Scientist: The starting design is a nanobody against the bacterial mitomycin resistance protein McrB, possibly one domain of it.

Target: MKKAAIAAQALHLQQIPNIGPAMVKDFHLLGIRQCTDLIGENPYALYERLCELTATRHDPCVIDTFISAVRFMEGAPARPWWHYTEERKKTLSLRGK

Nanobody: QVQLQESGGGLVQAGGSLRLSCAASGTSFSFTKMGWYRQAPGKEREFVAAIVRNGRIVYADSVKGRFTISRDNAKNTVYLQMNSLKPEDTAVYYCAVRVTSPRGLALEKYWGQGTQVTVSS

The two are predicted to dock like this:
């Protein structure tokens, strides 16, 4: 799948950097059907809801991928999901997990 | 269910202003965000502006500095003040909200029926 370089070029969810077919299915469960639905979403809330809907505790890197997708649609440059790993770890530590 | 009613659209000359309103009603969960989208003839619906529950505001680049989103929580109403209007702002403007379940998770997006904004040169 050809990835979008900027948010304006993303016409389909799978064009968002780091987003593959499995993540698109997860987005659909979360009520995210078009790219602009990601604008303003809380990646941590999306993760917790996904875990609830699937009755599964997903790998924490899923949070990093959600952060990447939301930030990209809000204007951030394309970055690999692991760019956000340290931010996620700090945030979860402050919340007490 | 959430019901959305937009108002404030109309015809205006370039350089003019309009203020859109969107009143939300119904048995409610908390809104996680409220916002505006628009669709011009022959184009896909595009994001204009959103305000999230924590007060964070996001604008499309094409409207930054000209449009202002705000909300009145007591009235469950979101506003879009549109200044320095251009013919390319001509579109149907849609209000949208995203709600959470009682446990604070977002599930559904609700749309208004839209209000026409026409900017003549």
């Amino acid at each position: 799948m050809k990835k979008a370089a900027i948010a304006a070029q993303a016409l389909h969810l799978q064009q968002i950097p780091n987003i593959g077919p499995a993540m698109v299915k997860d987005f659909h469960l979360l009520g995210i059907r078009q790219c602009t639905d990601l604008i303003g979403e809380n990646p941590y809330a999306l993760y917790e809801r996904l875990c609830e809907l699937t009755a599964t505790r997903h790998d924490p890197c899923v949070i990093d991928t959600f952060i990447s997708a939301v930030r990209f649609m809000e204007g951030a440059p394309a970055r690999p999901w692991w760019h956000y790993t340290e931010e996620r770890k700090k945030t979860l530590s402050l919340r007490g997990k | 269910q959430v019901q959305l009613q937009e108002s404030g659209g109309g015809l205006v000359q370039a350089g003019g202003s309009l203020r859109l309103s969107c009143a939300a009603s119904g048995t409610s969960f908390s809104f996680t965000k409220m916002g505006w989208y628009r669709q011009a003839p022959g184009k896909e619906r595009e994001f204009v502006a959103a305000i999230v529950r924590n007060g964070r505001i996001v604008y499309a680049d094409s409207v930054k500095g000209r449009f202002t989103i705000s909300r009145d929580n007591a009235k469950n109403t979101v506003y879009l003040q549109m200044n320095s209007l251009k013919p390319e702002d001509t579109a149907v403007y849609y209000c949208a909200v995203r709600v959470t379940s009682p446990r604070g998770l977002a599930l559904e997006k609700y749309w208004g029926q839209g209000t026409q904004v026409t900017v003549s040169s």

How does it sit?

Colleague: Numbering sequentially along each chain, binder Lys33 in CDR1 hydrogen-bonds to the target backbone at Asp37 and Ile39. Framework Phe47 and CDR2's Val52 and Val58 cover the target's Thr36, Ile39 and Gly40, while CDR3's Leu105 lies against target Glu48 and Arg49. Salt bridges join binder Lys33 and Arg98 to Glu41, Arg56 to Glu74, and Lys109 to Asp37. All structures and effects here are computational predictions, unconfirmed by experiment.

Scientist: Binder Thr100, in CDR3, has no steady target contact. How does T100Y affect affinity?

Colleague: Predicted affinity decreases, and no reliable pose emerges. The bulky ring may disturb the loop.

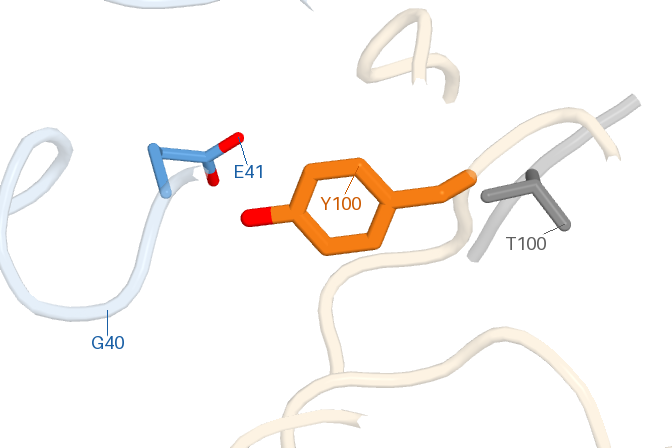
T100Y overlaid on the parent's pose near Gly40 and Glu41, with the old side chain gray, the new one orange and target residues blue. These views use one predicted model apiece and draw its polar contacts as dashes; the description keeps to bonds found in a majority of the models.

Scientist: Is K109N, replacing CDR3's salt bridge to target Asp37, an improvement?

Colleague: Yes, a predicted improvement, so it enters the parent sequence. Asn109 hydrogen-bonds to Asp37 and the pose shifts: binder Tyr37 meets Thr36, Arg98 meets Asp37, and Lys33 loses its Glu41 bridge. A shorter, neutral side chain may let the surfaces settle together better.

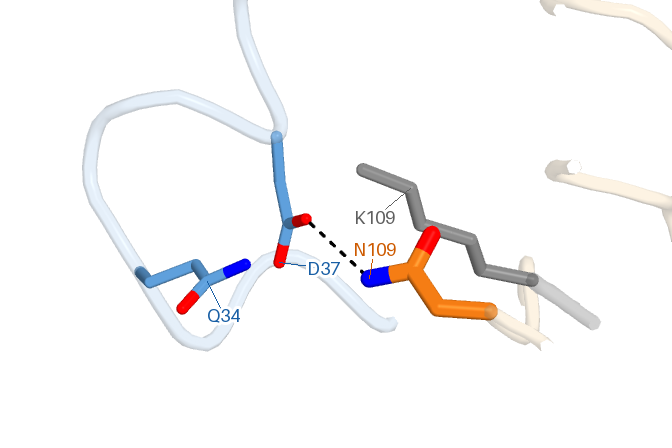
K109N with target Gln34 and Asp37.

Scientist: Binder Val52 rests on target Gly40. How does binding shift with V52A?

Colleague: Downward in the prediction, with no dependable pose. Glycine has no side chain, so the binder probably has to supply the bulk here.

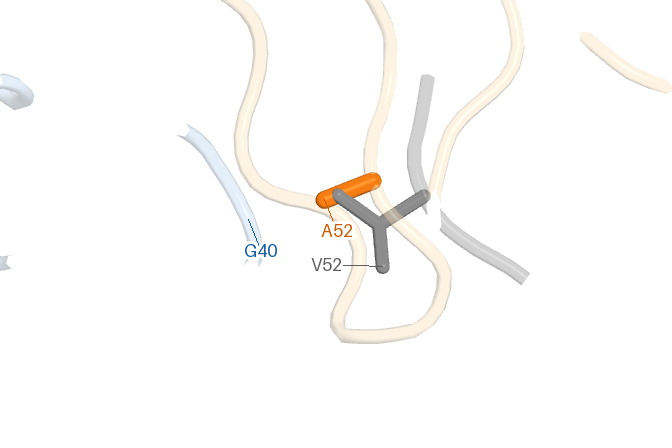
V52A with target Gly40.

Scientist: Binder Val58 lies against target Ile39. Does binding rise after V58F?

Colleague: Yes, predicted binding rises, and Phe58 joins the parent sequence. The ring reaches Gly40 and Glu74 as well as Ile39, probably burying surface that valine left open.

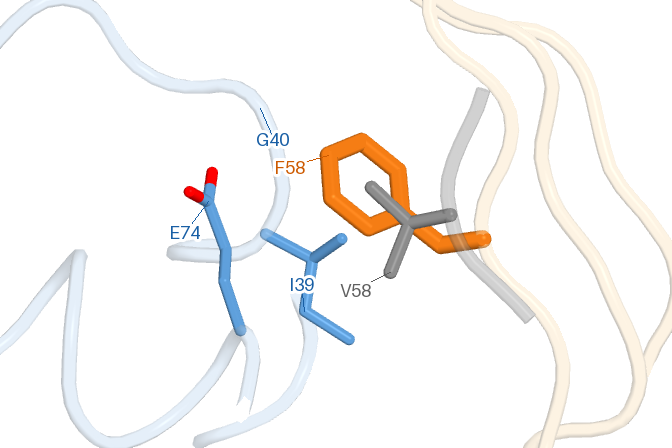
V58F with target Ile39, Gly40 and Glu74.

Scientist: CDR3's Gly104 only grazes target Arg49. Should I expect G104A to boost binding?

Colleague: No, expect no change, so glycine stays. Alanine just brushes target Leu53, apparently burying too little to matter.

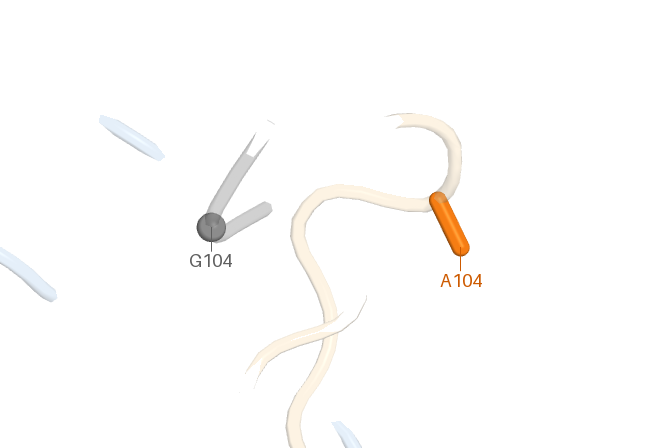
G104A, with the old binder overlaid on the new pose and no target residue close enough to draw.

Scientist: Is R56I neutral? That CDR2 arginine pairs with target Glu74.

Colleague: No, it's predicted to be detrimental. Isoleucine finds no lasting contact, presumably lacking the reach and charge to engage the glutamate.

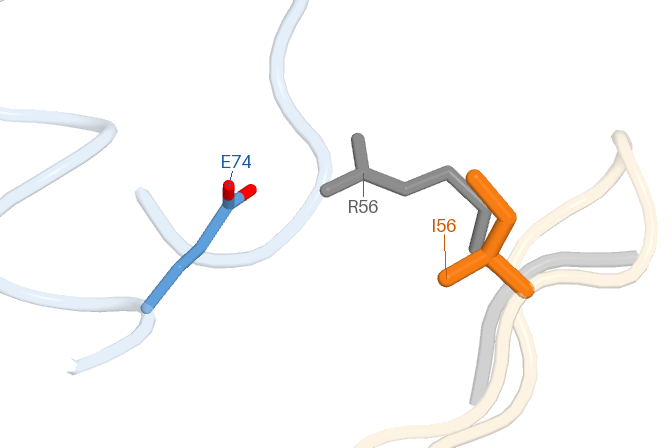
R56I with target Glu74.

Scientist: Back at binder Gly104, skimming target Arg49, what does G104T do to affinity?

Colleague: There is no discernible predicted effect. Like alanine, threonine only skims target Leu53, and the parent sequence stands.

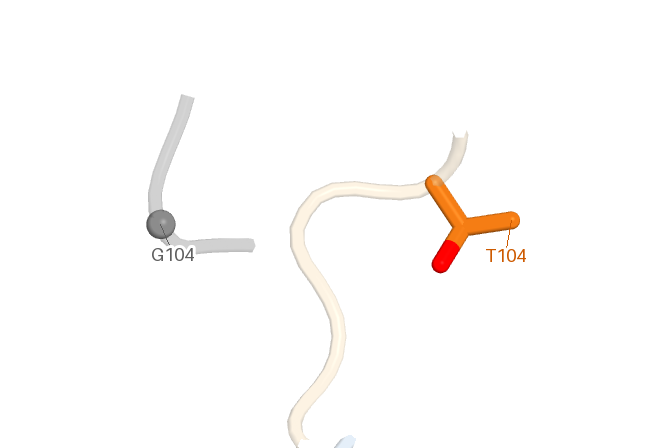
G104T, with the old binder overlaid on the new pose and no target residue within drawing range.

Scientist: Binder Phe58 covers target Ile39, Gly40 and Glu74. Does F58T improve on it?

Colleague: No, it's a large predicted step backward, leaving no trustworthy pose. Small, polar threonine probably cannot replace the ring's broad nonpolar face.

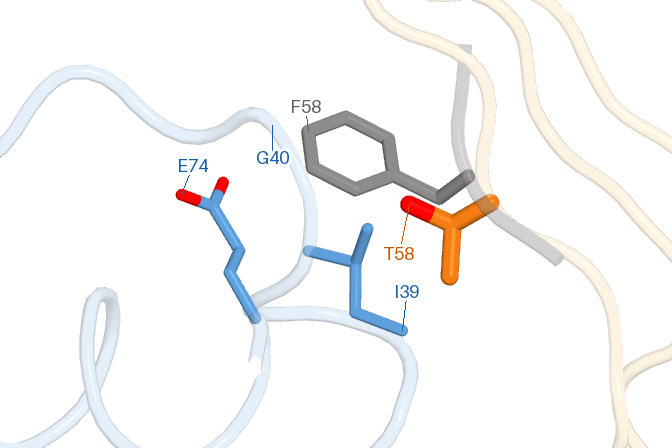
F58T with target Ile39, Gly40 and Glu74.

Scientist: With that same phenylalanine and its three partners, how does F58Y shift binding?

Colleague: Predicted binding doesn't shift, so phenylalanine stays. Tyrosine still covers Ile39 and Glu74, while binder Lys33 and Tyr37 trade target Thr36 for Asp37, and Lys33 regains Glu41. The ring seems to be what matters.

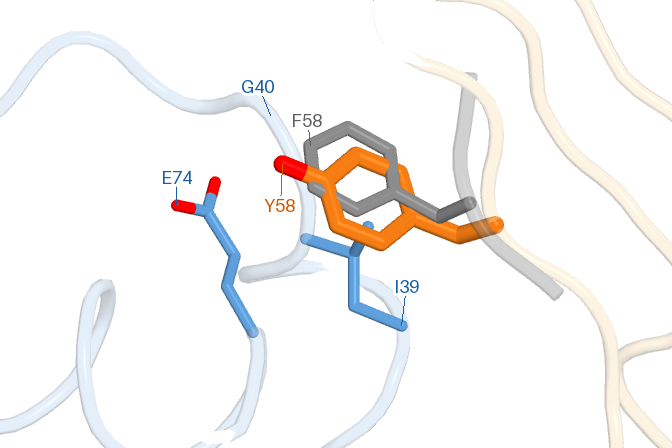
F58Y with target Ile39, Gly40 and Glu74.

Scientist: CDR3's Glu108 has no stable partner on the target. Does binding rise after E108Y?

Colleague: No, it stays flat in the prediction. Tyrosine finds no partner either, and contacts rearrange around binder Lys33, Tyr37 and Arg98 without net benefit.

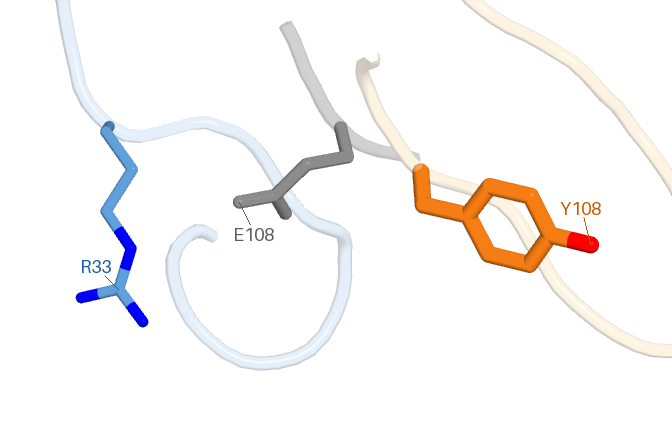
E108Y with target Arg33.

Scientist: Binder Asn109 hydrogen-bonds to target Asp37. Should N109D boost binding?

Colleague: No, expect a steep decline, with no credible pose. Aspartate is similar in size, but cannot donate that hydrogen bond and probably repels Asp37.

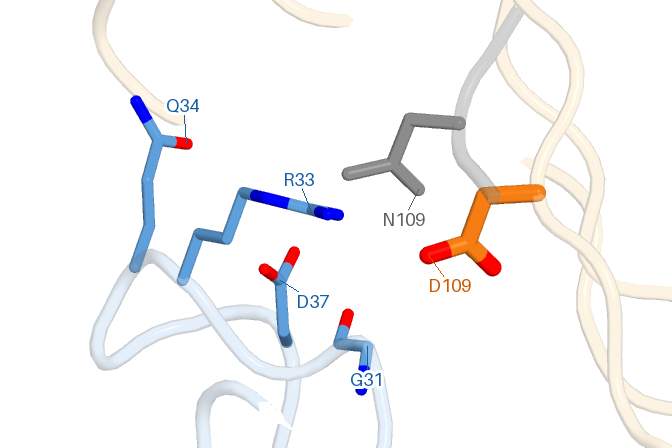
N109D with target Gly31, Arg33, Gln34 and Asp37.

Scientist: CDR3's Arg98 now bridges to target Asp37 and hydrogen-bonds to the Gly31 backbone. Is R98K neutral?

Colleague: No, the prediction says it's detrimental. The pose moves, and lysine pairs with Glu41 without making the backbone bond. Arginine's forked tip is probably better at serving two partners.

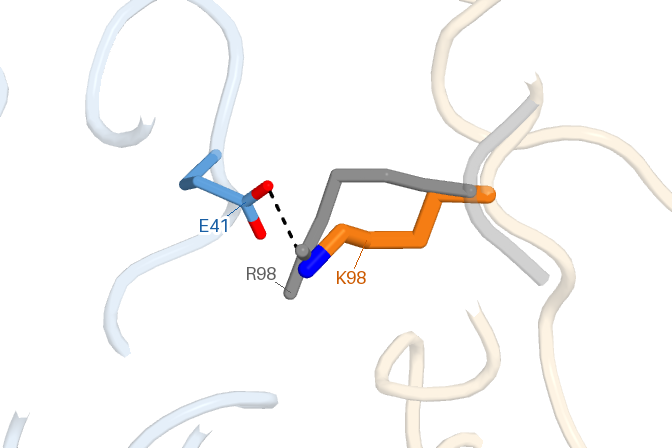
R98K with target Glu41, the old binder overlaid on the new pose.

Scientist: With Phe58 in place, binder Val52 still sits on target Gly40. How does V52A affect affinity now?

Colleague: Modelled affinity decreases again. There is a pose this time, but alanine hardly reaches Gly40, suggesting the nearby ring cannot substitute for valine's packing.

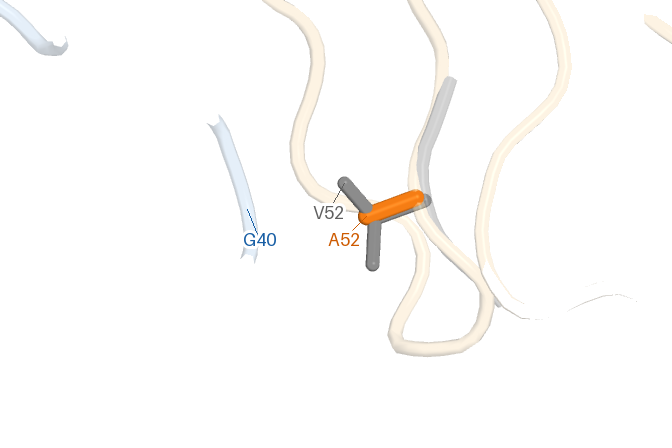
V52A in the Phe58 design, with target Gly40.

Scientist: CDR3's Leu107 lightly touches target Leu30, Gly31, Glu41 and Arg49. Is L107F an improvement?

Colleague: No, it's predicted to be on par. The ring settles against Arg49, perhaps only making up for leucine's scattered contacts. Leucine stays.

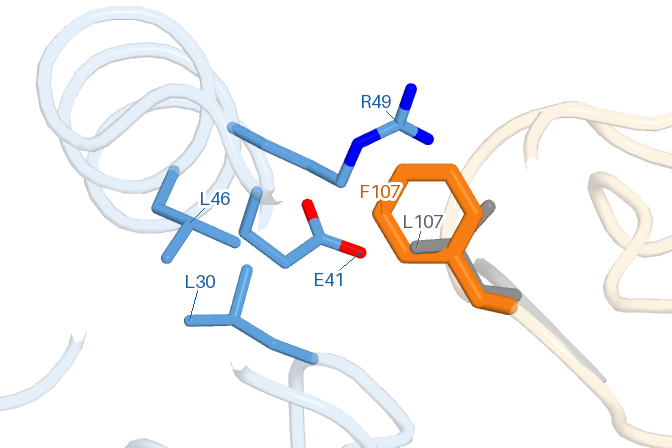
L107F with target Leu30, Glu41, Leu46 and Arg49.

Scientist: Binder Ser30, in CDR1, makes no steady target contact. How does binding shift with S30I?

Colleague: Upward, as modelled, and Ile30 enters the parent sequence. It has no steady contact either, but the pose shifts: binder Lys33 regains target Asp37, Gly40 and Glu41, while Lys33 and Tyr37 release Thr36. Similar rearrangements brought no gain earlier, so the contacts don't explain this. An effect on CDR1's shape is possible.

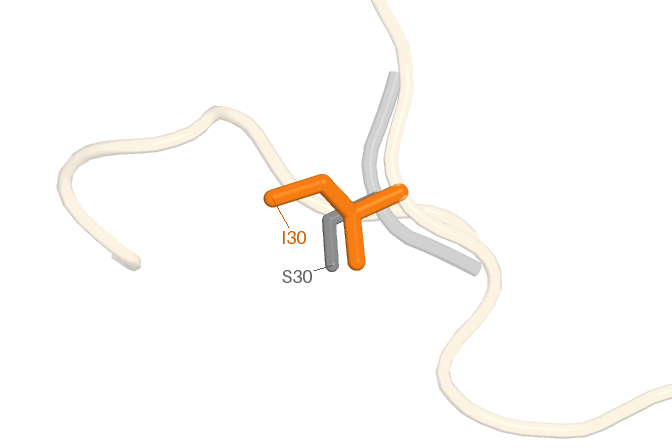
S30I, with the old binder overlaid on the new pose and no target residue near enough to show.

Scientist: Binder Thr100 still lacks a partner. Does binding rise after T100Y in this parent?

Colleague: No, predicted binding falls, although tyrosine now hydrogen-bonds to target Arg49. Fitting the ring into the loop may cost more than that bond returns.

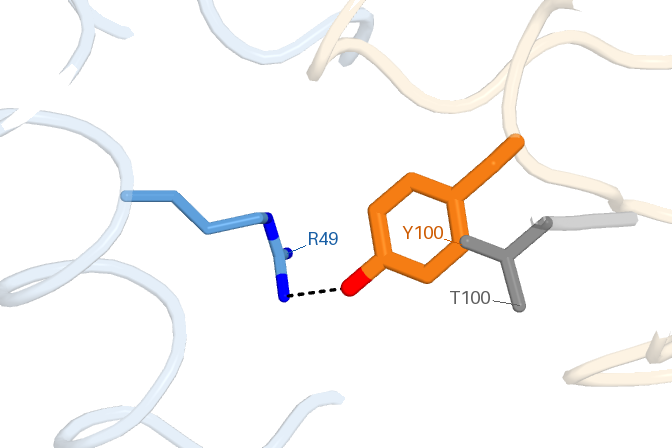
T100Y with target Arg49, the old binder overlaid on the new pose.

Scientist: Binder Leu107 now nestles against target Leu46 and Arg49. Should I expect a boost from L107I?

Colleague: No, expect a large decline. Isoleucine keeps Arg49 but trades Leu46 for Leu30, and binder Lys33 comes off Gly40, though new hydrogen bonds to the target appear elsewhere. Branching next to the backbone, which leucine and phenylalanine both lack, may fit poorly here.

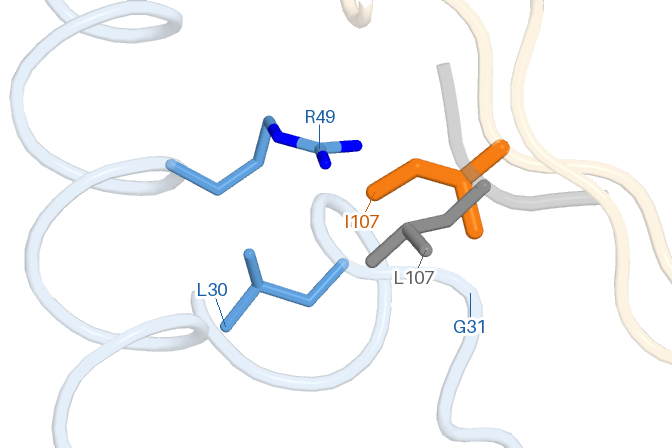
L107I with target Leu30, Gly31 and Arg49, the old binder overlaid on the new pose.

Scientist: Binder Arg98 now pairs with target Glu41 and hydrogen-bonds to the Leu30 backbone. Is R98K neutral here?

Colleague: No, it's predicted to be strongly detrimental. Lysine keeps the salt bridge but loses the backbone bond. Binder Leu105 and Leu107 also lose contacts with Arg49, and Asn109 its bond to Gly31, suggesting that arginine holds CDR3 in position.

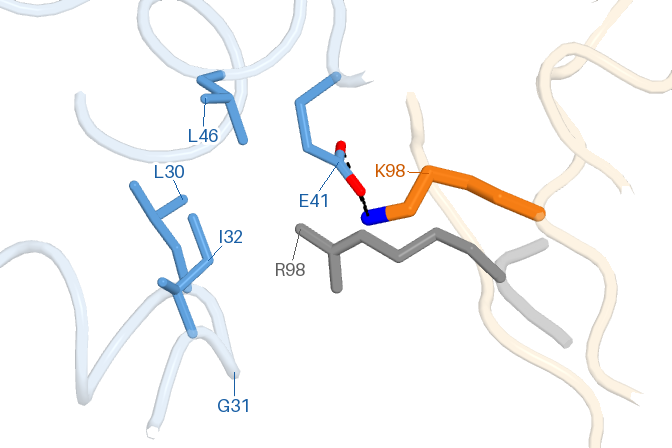
R98K with target Leu30, Gly31, Ile32, Glu41 and Leu46.

Scientist: Binder Gly104 has no steady contact in this parent. What does G104V do to affinity?

Colleague: Predicted affinity decreases. Valine's backbone hydrogen-bonds to target Arg49 and binder Leu105 reaches Leu53, but Leu107 leaves Leu46 and Lys33 leaves Gly40. The loop may be displaced, though similarly shaped threonine was tolerated in an earlier parent, so the cause is uncertain.

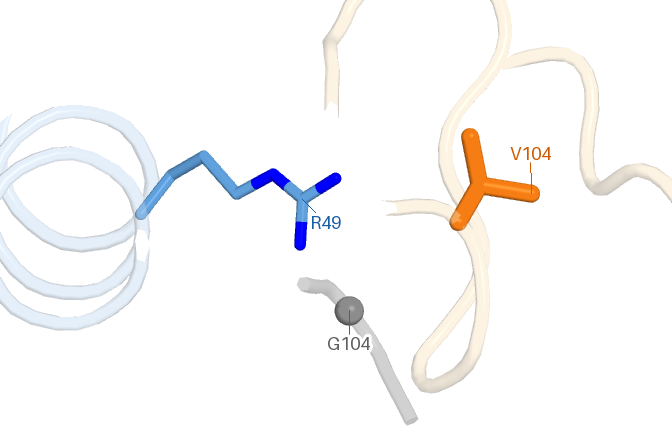
G104V with target Arg49, the old binder overlaid on the new pose.

Scientist: Which design is best overall?

Colleague: The one carrying K109N, V58F and S30I. It is predicted to bind far better than the start, with a confidently modelled interface.

Final sequence: QVQLQESGGGLVQAGGSLRLSCAASGTSFIFTKMGWYRQAPGKEREFVAAIVRNGRIFYADSVKGRFTISRDNAKNTVYLQMNSLKPEDTAVYYCAVRVTSPRGLALENYWGQGTQVTVSS

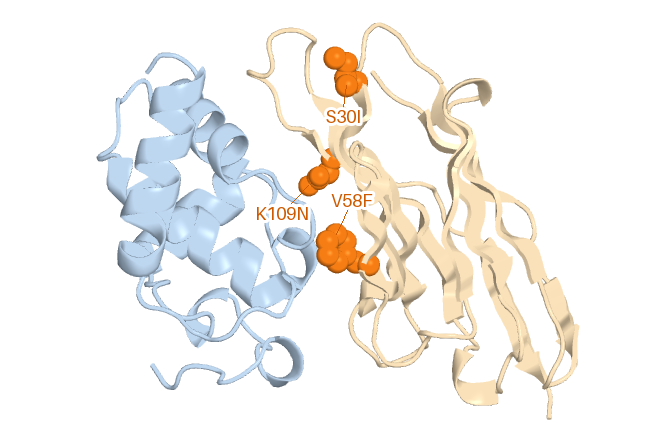
The final complex, target pale blue and binder pale orange, with side chains that differ from the start as orange spheres.

Scientist: So what does this target want from a binder?

Colleague: The predictions favor nonpolar cover over its Ile39 and Gly40, from an aromatic ring at binder position 58 and valine at 52, alongside Phe47. Around that patch they favor positive charges: Arg56 facing target Glu74, and Lys33 and Arg98 facing Glu41, with Arg98 also bonding to the target backbone.

In CDR3, they favor leucine at 107, against target Leu46 and Arg49, and neutral asparagine at 109, which ends up bonded to the Gly31 backbone. Isoleucine at binder position 30 helps in the model without steady contact.

They argue against shrinking binder positions 52 or 58, removing the charge at 56, and placing an acid at 109 near target Asp37. Tyrosine at 100 and valine at 104 are disfavored despite new contacts, and even conservative edits such as R98K and L107I carry a predicted cost.